# Nanobody edits against an HTH-like domain-containing protein

The target was an HTH-like domain-containing protein from Alphaproteobacteria.

Target sequence: MRLEDAAKALRAMYDDPATGKAVSIHLFGIRYADSLKGMPLEEIVIRAGLPKSYQTEVRKGINLARHVVEK

Starting nanobody, numbered sequentially along the chain: QVQLQESGGGLVMTGGSLRLSCAVSGRISSLAIIAWFRQAPGKEREFVSGMDLIVGITYSADSVKDRFTISRDKTKNTVYLQMNSLKPEDTAVYYCAAALRATDDEERLLRRADYWGQGTQVTVSS

Predicted structure:
Amino acid sequence: MRLEDAAKALRAMYDDPATGKAVSIHLFGIRYADSLKGMPLEEIVIRAGLPKSYQTEVRKGINLARHVVEK
Amino acid sequence: QVQLQESGGGLVMTGGSLRLSCAVSGRISSLAIIAWFRQAPGKEREFVSGMDLIVGITYSADSVKDRFTISRDKTKNTVYLQMNSLKPEDTAVYYCAAALRATDDEERLLRRADYWGQGTQVTVSS
């Protein structure tokens, strides 16, 4: 996954009015957990036009993905 | 909860075209990816084309990338597979699949797809 595409995905999810702002960042981390392995989370957040501290919320979402049970 | 329904399959001559549809019902907003797979008789199910529903990025297997195009109509919650220049080796049952998580690894997508349609038969005659 390219850095630019990750930032676009985060921005698109953040701007979705159907989802709360904090929840959208966690959902981004959950949905893209596999694709985000080894990627620079701070740079992704900055490129999405968000405060760099939001990388912590993305990391929480990535961690939560480990606890979702496969069907 | 999501349901997928394929349509548009049928019999077509070599060199012809078909457009498959995958109608999505339920919580489409929870999906990260929709993709097409196909399975010919006696063969394993293989990836054809996929779309990231959040950013709109598409990707296709090398064998079809110049002939098949995946697209989406957001107003109808439908994903399409436009198949041009069809060959007898394209004969298969075509399946729509969807996943809650994004991946660009087609083998992982096959194993981890959360929803599957029932399939639609495409037959390409000489």

All structures and binding outcomes here are computational predictions, and none was measured.

## CDR1 and CDR2

The first candidate carried Ser29Val in CDR1, where the serine made a backbone hydrogen bond to target Arg31. It was predicted to bind worse than the starting design, which remained the template. No reliable binding pose emerged. Valine branches close to the backbone and may have disfavored the loop shape needed for that bond.

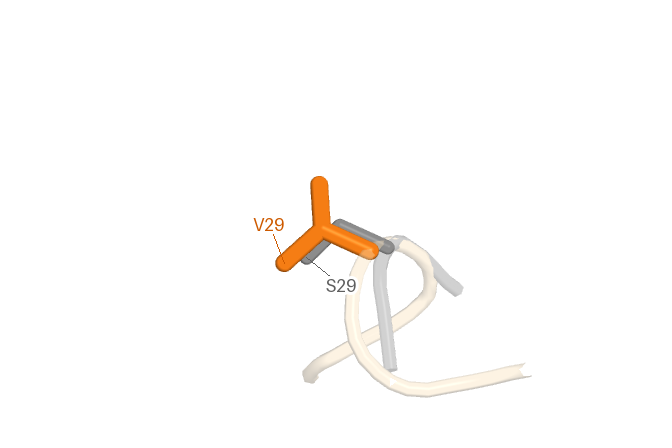
Ser29Val, with no target residue near enough to draw; close-ups show old side chains in gray, new ones in orange and target residues in blue. Here and below, any dashes link polar atoms that lie close in one sampled model; the text follows the consensus of the predictions, so the two can differ.

Ser29Arg placed a long, positive side chain at the same position. Predicted affinity rose, and this candidate became the template. Arg29 kept the backbone bond to Arg31 and added a salt bridge to Asp16 in a target loop, the likely source of the gain. Elsewhere, binder Asp104 gained a hydrogen bond to the backbone of target Met1, while binder Arg112 lost its salt bridge to Glu70.

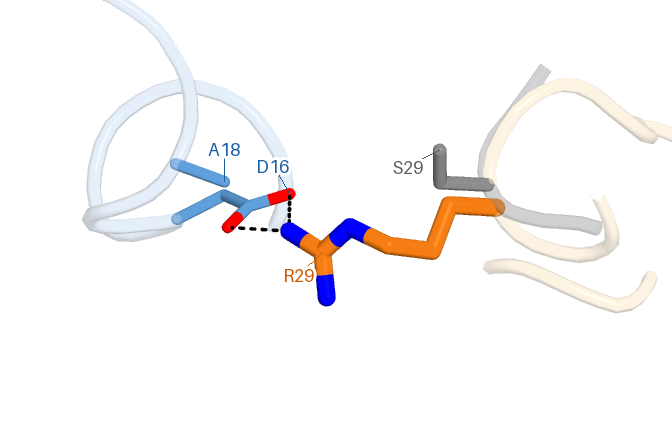
Ser29Arg with target Asp16 and Ala18.

In CDR2, Asp52Thr replaced an aspartate that hydrogen-bonded to and rested against Tyr32 on a target helix. The result was a large predicted loss, and the model could not place the nanobody with confidence. Threonine is polar but uncharged, and probably could not match the reach and geometry of the carboxylate.

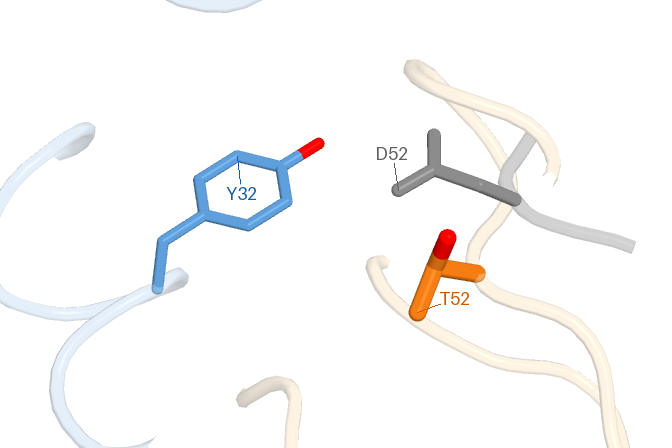
Asp52Thr with target Tyr32.

Val55Ile and Ile57Val came together in CDR2. Val55 had lain against target Lys8 and Ala9, and Ile57 against Asp5 on the same helix. The pair was predicted to be advantageous and was carried forward. Ile55 now covered Asp5 as well as Lys8 and Ala9, Val57 only grazed Asp5, and binder Arg108 lost its packing against Asp34. The longer side chain at 55 may have fitted the helix surface better, though neither edit was tested alone.

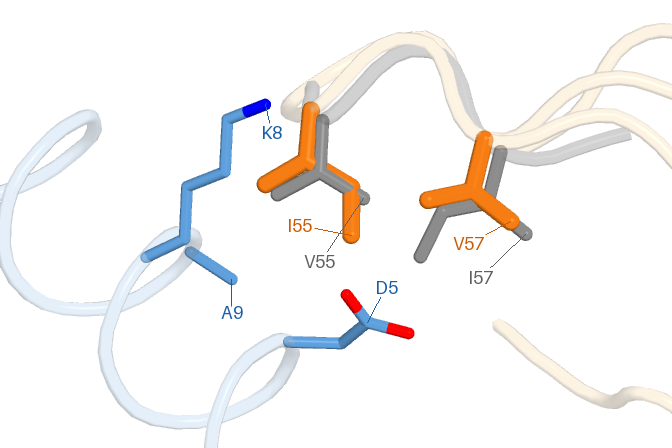
Val55Ile and Ile57Val with target Asp5, Lys8 and Ala9.

## The loops around target Arg31 and Tyr32

Ala102Leu enlarged a CDR3 residue that touched target Tyr32 and formed a backbone-to-backbone hydrogen bond with Arg31. The edit was predicted to impair binding and was dropped. Leucine kept both contacts, but the neighboring binder Arg101 lost its hydrogen bond to the backbone of Val68. The extra bulk may have nudged the loop out of place.

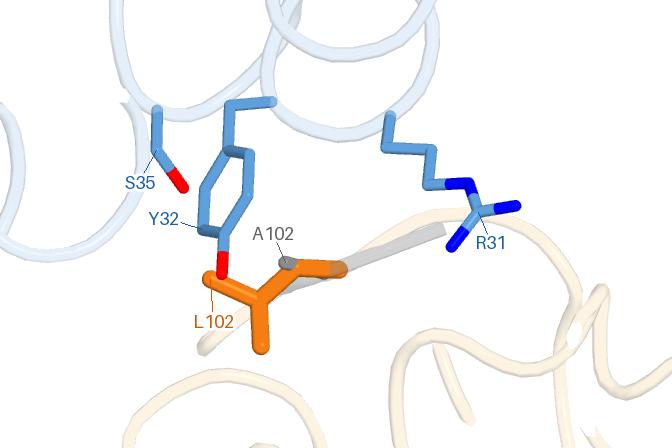
Ala102Leu with target Arg31, Tyr32 and Ser35.

The next candidate combined Arg29Met and Ser30Glu in CDR1 with Leu100Asp in CDR3. Arg29 had held target Asp16 and Arg31, while Ser30 and Leu100 each brushed Arg31 and Glu70. Predicted affinity fell sharply, and no dependable pose was found. Removing the positive partner of Asp16 and adding negative charges near Glu70 could both have hurt, but their effects could not be separated.

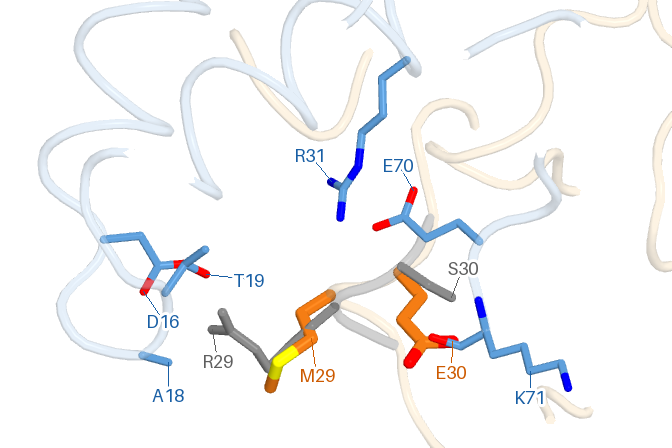
Arg29Met and Ser30Glu, laid onto the template's pose, with target Asp16, Ala18, Thr19, Arg31, Glu70 and Lys71.

Asp52Gly removed the CDR2 side chain that hydrogen-bonded to target Tyr32. It was predicted to be severely damaging, leaving the binding mode unresolved. Like threonine, glycine lacks the carboxylate, which suggested that this group helped anchor CDR2 on the tyrosine.

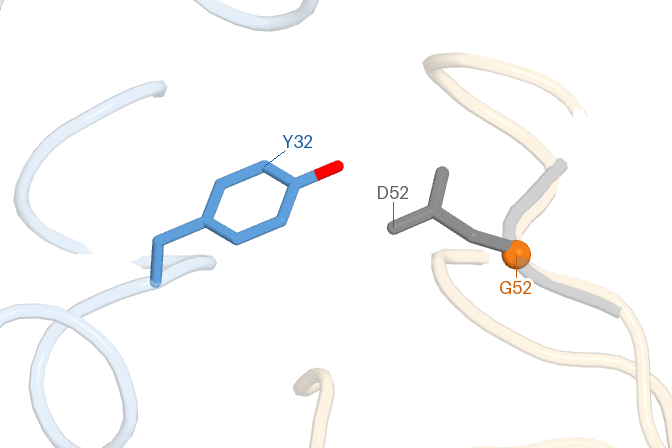
Asp52Gly, laid onto the template's pose, with target Tyr32.

## CDR3 and the target's C-terminal end

Arg29Ser was paired with Arg101Lys. Arg29 had contacted target Asp16 and Arg31; Arg101 had packed against Arg31 and Ala65 and hydrogen-bonded to the backbones of Ala65 and Val68. This candidate was predicted to bind far worse. Ser29 merely skimmed Arg31, and Lys101 made only faint contact with Ile30, Arg31 and Ala65. Lysine kept the charge but not the hydrogen bonds, although undoing the earlier gain at 29 probably contributed too.

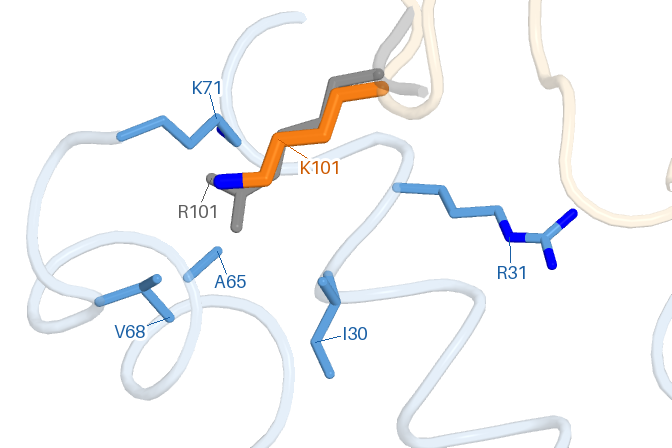
Arg101Lys with target Ile30, Arg31, Ala65, Val68 and Lys71.

Arg101Pro changed that CDR3 arginine alone, replacing the side chain that reached the backbones of target Ala65 and Val68. A large loss was predicted, with no trustworthy pose. Proline cannot donate hydrogen bonds, and its ring may also have distorted the loop.

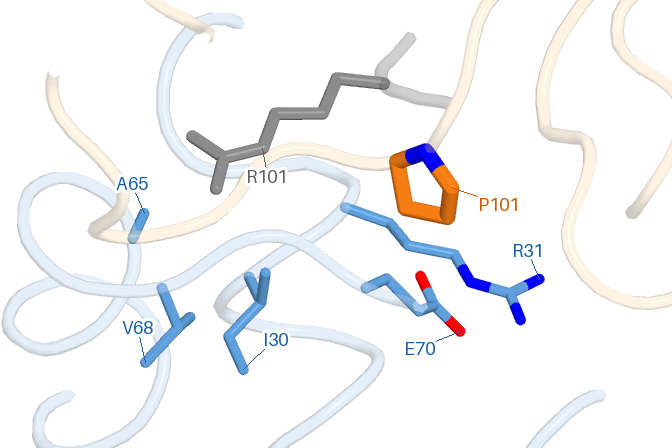
Arg101Pro, laid onto the template's pose, with target Ile30, Arg31, Ala65, Val68 and Glu70.

Arg101Ile put a branched hydrophobic group where the arginine had met target Arg31, Ala65 and Val68. Predicted affinity dropped steeply. Isoleucine settled against Val69 instead, a nonpolar contact that apparently could not replace the hydrogen bonds to the target's backbone.

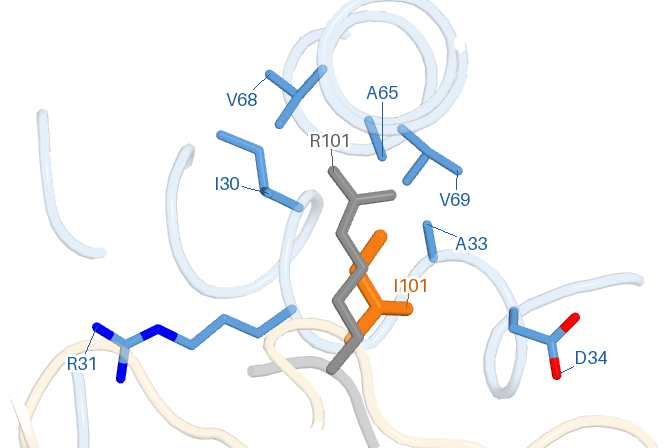
Arg101Ile with target Ile30, Arg31, Ala33, Asp34, Ala65, Val68 and Val69.

Arg27Val in CDR1 arrived with Ala102Glu and Arg108Tyr in CDR3. Arg27 had lain against target Lys71 and bonded to its backbone, Ala102 had contacted Arg31 and Tyr32, and Arg108 had formed a salt bridge with Asp34. The combination was predicted to impair binding greatly, and its placement on the target was uncertain. Lost arginine contacts or crowding at 102 could have been responsible, but no single edit could be blamed.

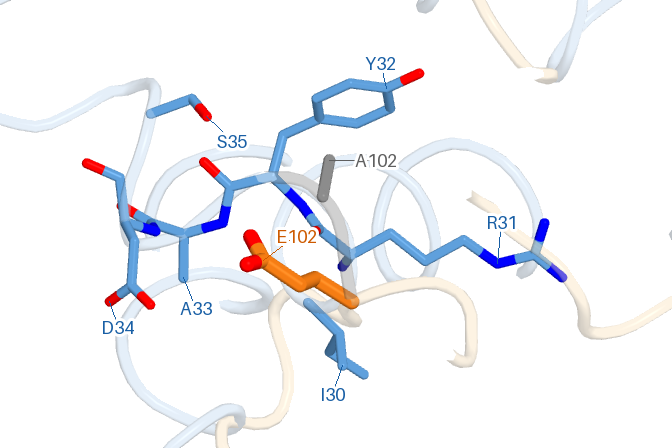
Ala102Glu, laid onto the template's pose, with target residues Ile30 through Ser35.

Arg101Ser substituted a small polar residue for the arginine spanning target Arg31, Ala65 and Val68. It was predicted to bind much worse, so the template stayed. Serine retained only a slight touch on Arg31, though binder Arg108 regained packing against Asp34. Taken together, the replacements at 101 suggested that the site needed both arginine's length and its guanidinium group, which can donate hydrogen bonds in several directions.

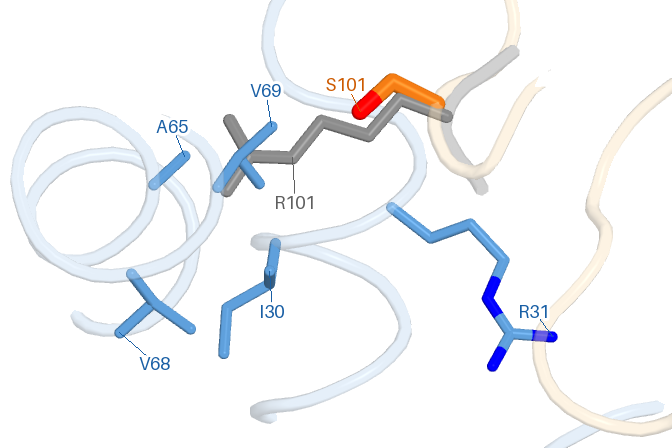
Arg101Ser with target Ile30, Arg31, Ala65, Val68 and Val69.

## The central patch and its rim

Ser30Thr, Ile54Asp and Asp104Asn changed one residue in each CDR. Ser30 had lightly touched target Arg31 and Glu70, Ile54 had nestled against Ala9, Met13 and Tyr32, and Asp104 had grazed Met1. This set gave a predicted loss and was not kept. Asp54 formed a salt bridge with Arg31 and a hydrogen bond to Tyr32, and binder Ala32 gained contact with Arg31. Thr30 only brushed Arg31, as Asn104 did Met1 and Ser35. The new polar bonds may not have repaid the loss of hydrophobic packing at 54, although that edit was not isolated.

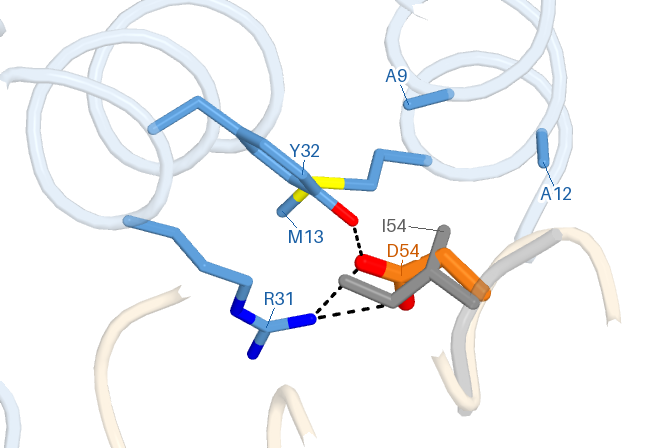
Ile54Asp with target Ala9, Ala12, Met13, Arg31 and Tyr32.

Leu100Lys altered a CDR3 residue in marginal contact with target Arg31 and Glu70. It was predicted to improve binding and became the template. Lys100 hydrogen-bonded to the backbone of Glu70, while binder Thr103 gained a hydrogen bond to Asp34 and Arg108 packed against that aspartate. A flexible, positive donor probably suited this exposed loop near the target's C-terminus better than leucine.

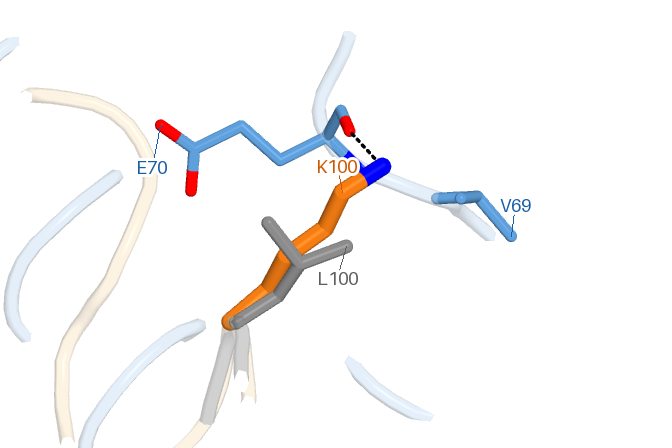
Leu100Lys with target Val69 and Glu70.

Asp104Ser shortened a CDR3 residue that, in this template, rested on target Met1 and bonded to its backbone. The edit was predicted to be tolerated, with essentially no change, and was not adopted. Serine made no lasting target contact, suggesting that the link to the presumably mobile N-terminus contributed little.

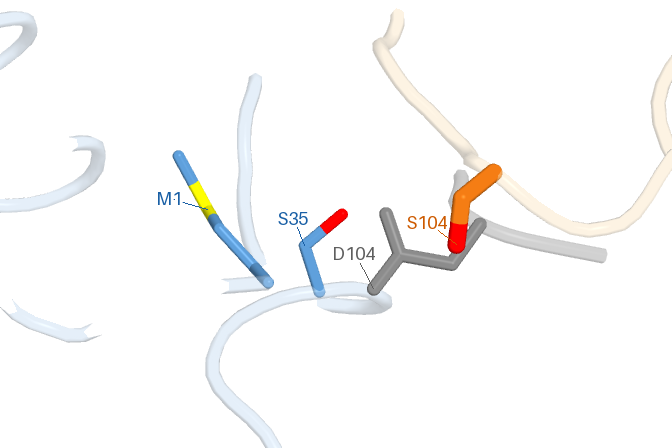
Asp104Ser with target Met1 and Ser35.

Ser30Ile, Arg108Ile and Ala113Val were introduced together. Ser30 had skimmed target Arg31, Glu70 and Lys71; Arg108 had packed against Asp34 and formed a salt bridge with it; Ala113 had no stable contact. The candidate was predicted to bind better, and all three edits entered the template. Ile30 kept the same light contacts, Ile108 stayed against Asp34 without the salt bridge, and Val113 remained off the target. Binder Ala102 gained a backbone hydrogen bond to Ser35, while Thr103 lost its bond to Asp34 and Asp104 its packing on Met1. These contacts did not clearly explain the gain, and no edit could be credited individually.

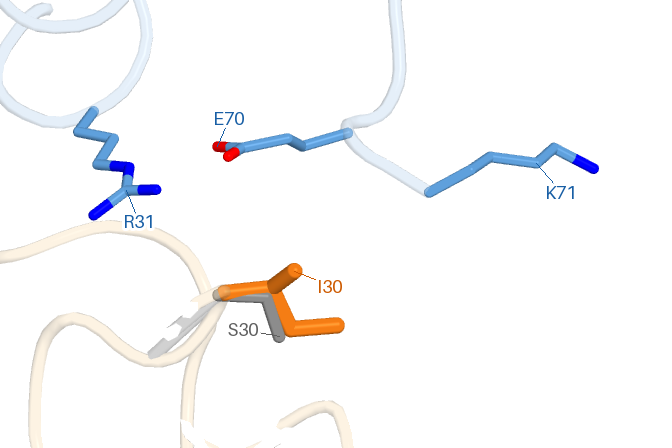
Ser30Ile with target Arg31, Glu70 and Lys71.

## CDR2 and the target's N-terminal helix

Ile54Leu and Ile55Lys changed adjacent CDR2 residues. Ile54 had covered target Ala9, Met13 and Tyr32, and Ile55 had covered Asp5, Lys8 and Ala9. The pair was predicted to be highly damaging, and no convincing pose was obtained. Leucine's different branching may have spoiled the fit, or lysine may have been unwelcome beside Lys8 and the nonpolar Ala9.

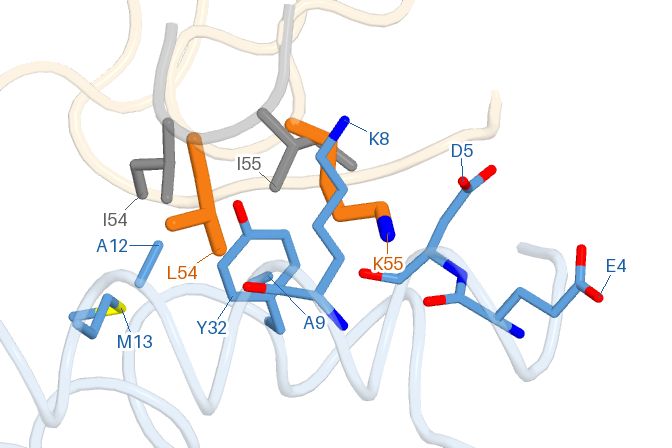
Ile54Leu and Ile55Lys, laid onto the template's pose, with target Glu4, Asp5, Lys8, Ala9, Ala12, Met13 and Tyr32.

Leu53Trp enlarged a CDR2 residue that had no persistent target contact. Predicted affinity fell, and the template was retained. Tryptophan also stayed off the target, yet binder Ile54 lost its packing on Ala9, Arg101 its packing on Arg31, and Ala102 its bond to Ser35. The large ring probably acted indirectly by shifting the binding loops.

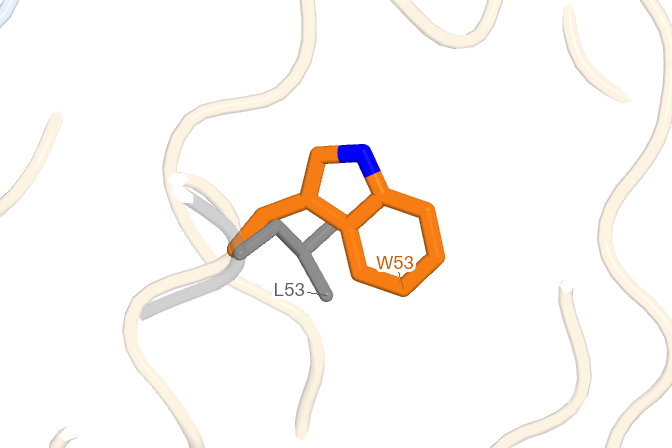
Leu53Trp, with no target residue near enough to draw.

Val57Tyr put an aromatic ring where the CDR2 valine had just reached target Asp5. The edit was predicted to impair binding and was discarded. Tyrosine still only grazed Asp5, and binder Asp104 lost its bond to the backbone of Met1. That bond had seemed dispensable earlier, so the contacts left the loss unexplained.

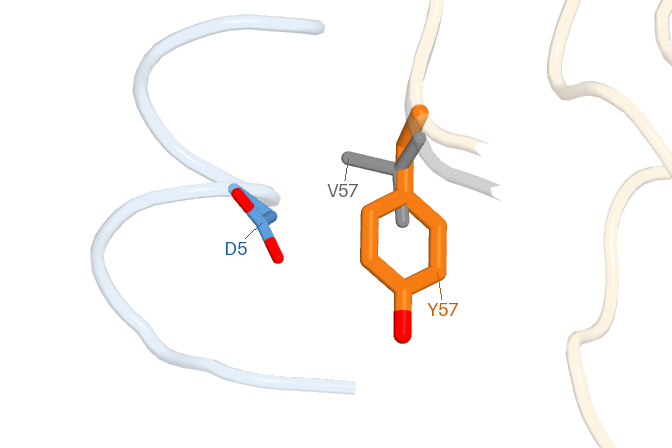
Val57Tyr with target Asp5.

## What the predictions favor on this target

The best design carried Ser29Arg, Ser30Ile, Val55Ile, Ile57Val, Leu100Lys, Arg108Ile and Ala113Val. It was predicted to bind far better than the starting nanobody, with a confidently modelled interface.

Final sequence: QVQLQESGGGLVMTGGSLRLSCAVSGRIRILAIIAWFRQAPGKEREFVSGMDLIIGVTYSADSVKDRFTISRDKTKNTVYLQMNSLKPEDTAVYYCAAAKRATDDEEILLRRVDYWGQGTQVTVSS

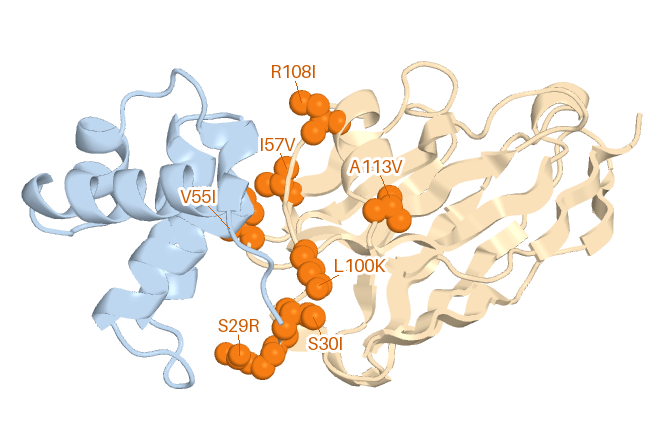
The final complex, with the target in pale blue, the binder in pale orange and side chains that differ from the start as orange spheres.

The predictions favored a core built around target Arg31 and Tyr32. Binder Asp52 supplied a carboxylate for Tyr32, Arg101 reached the backbones of Ala65 and Val68, and a small Ala102 bonded through its backbone to Arg31 and Ser35. Beside them, hydrophobic Ile54 and Ile55 covered the helix bearing Asp5, Lys8, Ala9 and Met13, though the evidence for those two came from combined edits.

At the rim, the predictions favored long, positive side chains: Arg29 for target Asp16 and Lys100 for the backbone of Glu70. Binder Arg27 also held the backbone of Lys71, and Arg112 paired with Asp34, but neither was tested alone. Position 104 tolerated serine, and the salt bridge at 108 was not essential.

The predictions argued against replacing Asp52 or Arg101, placing valine at 29, and adding bulk at 53, 57 or 102. More tentatively, they disfavored charged residues at 54 and 55 and acidic ones facing target Glu70.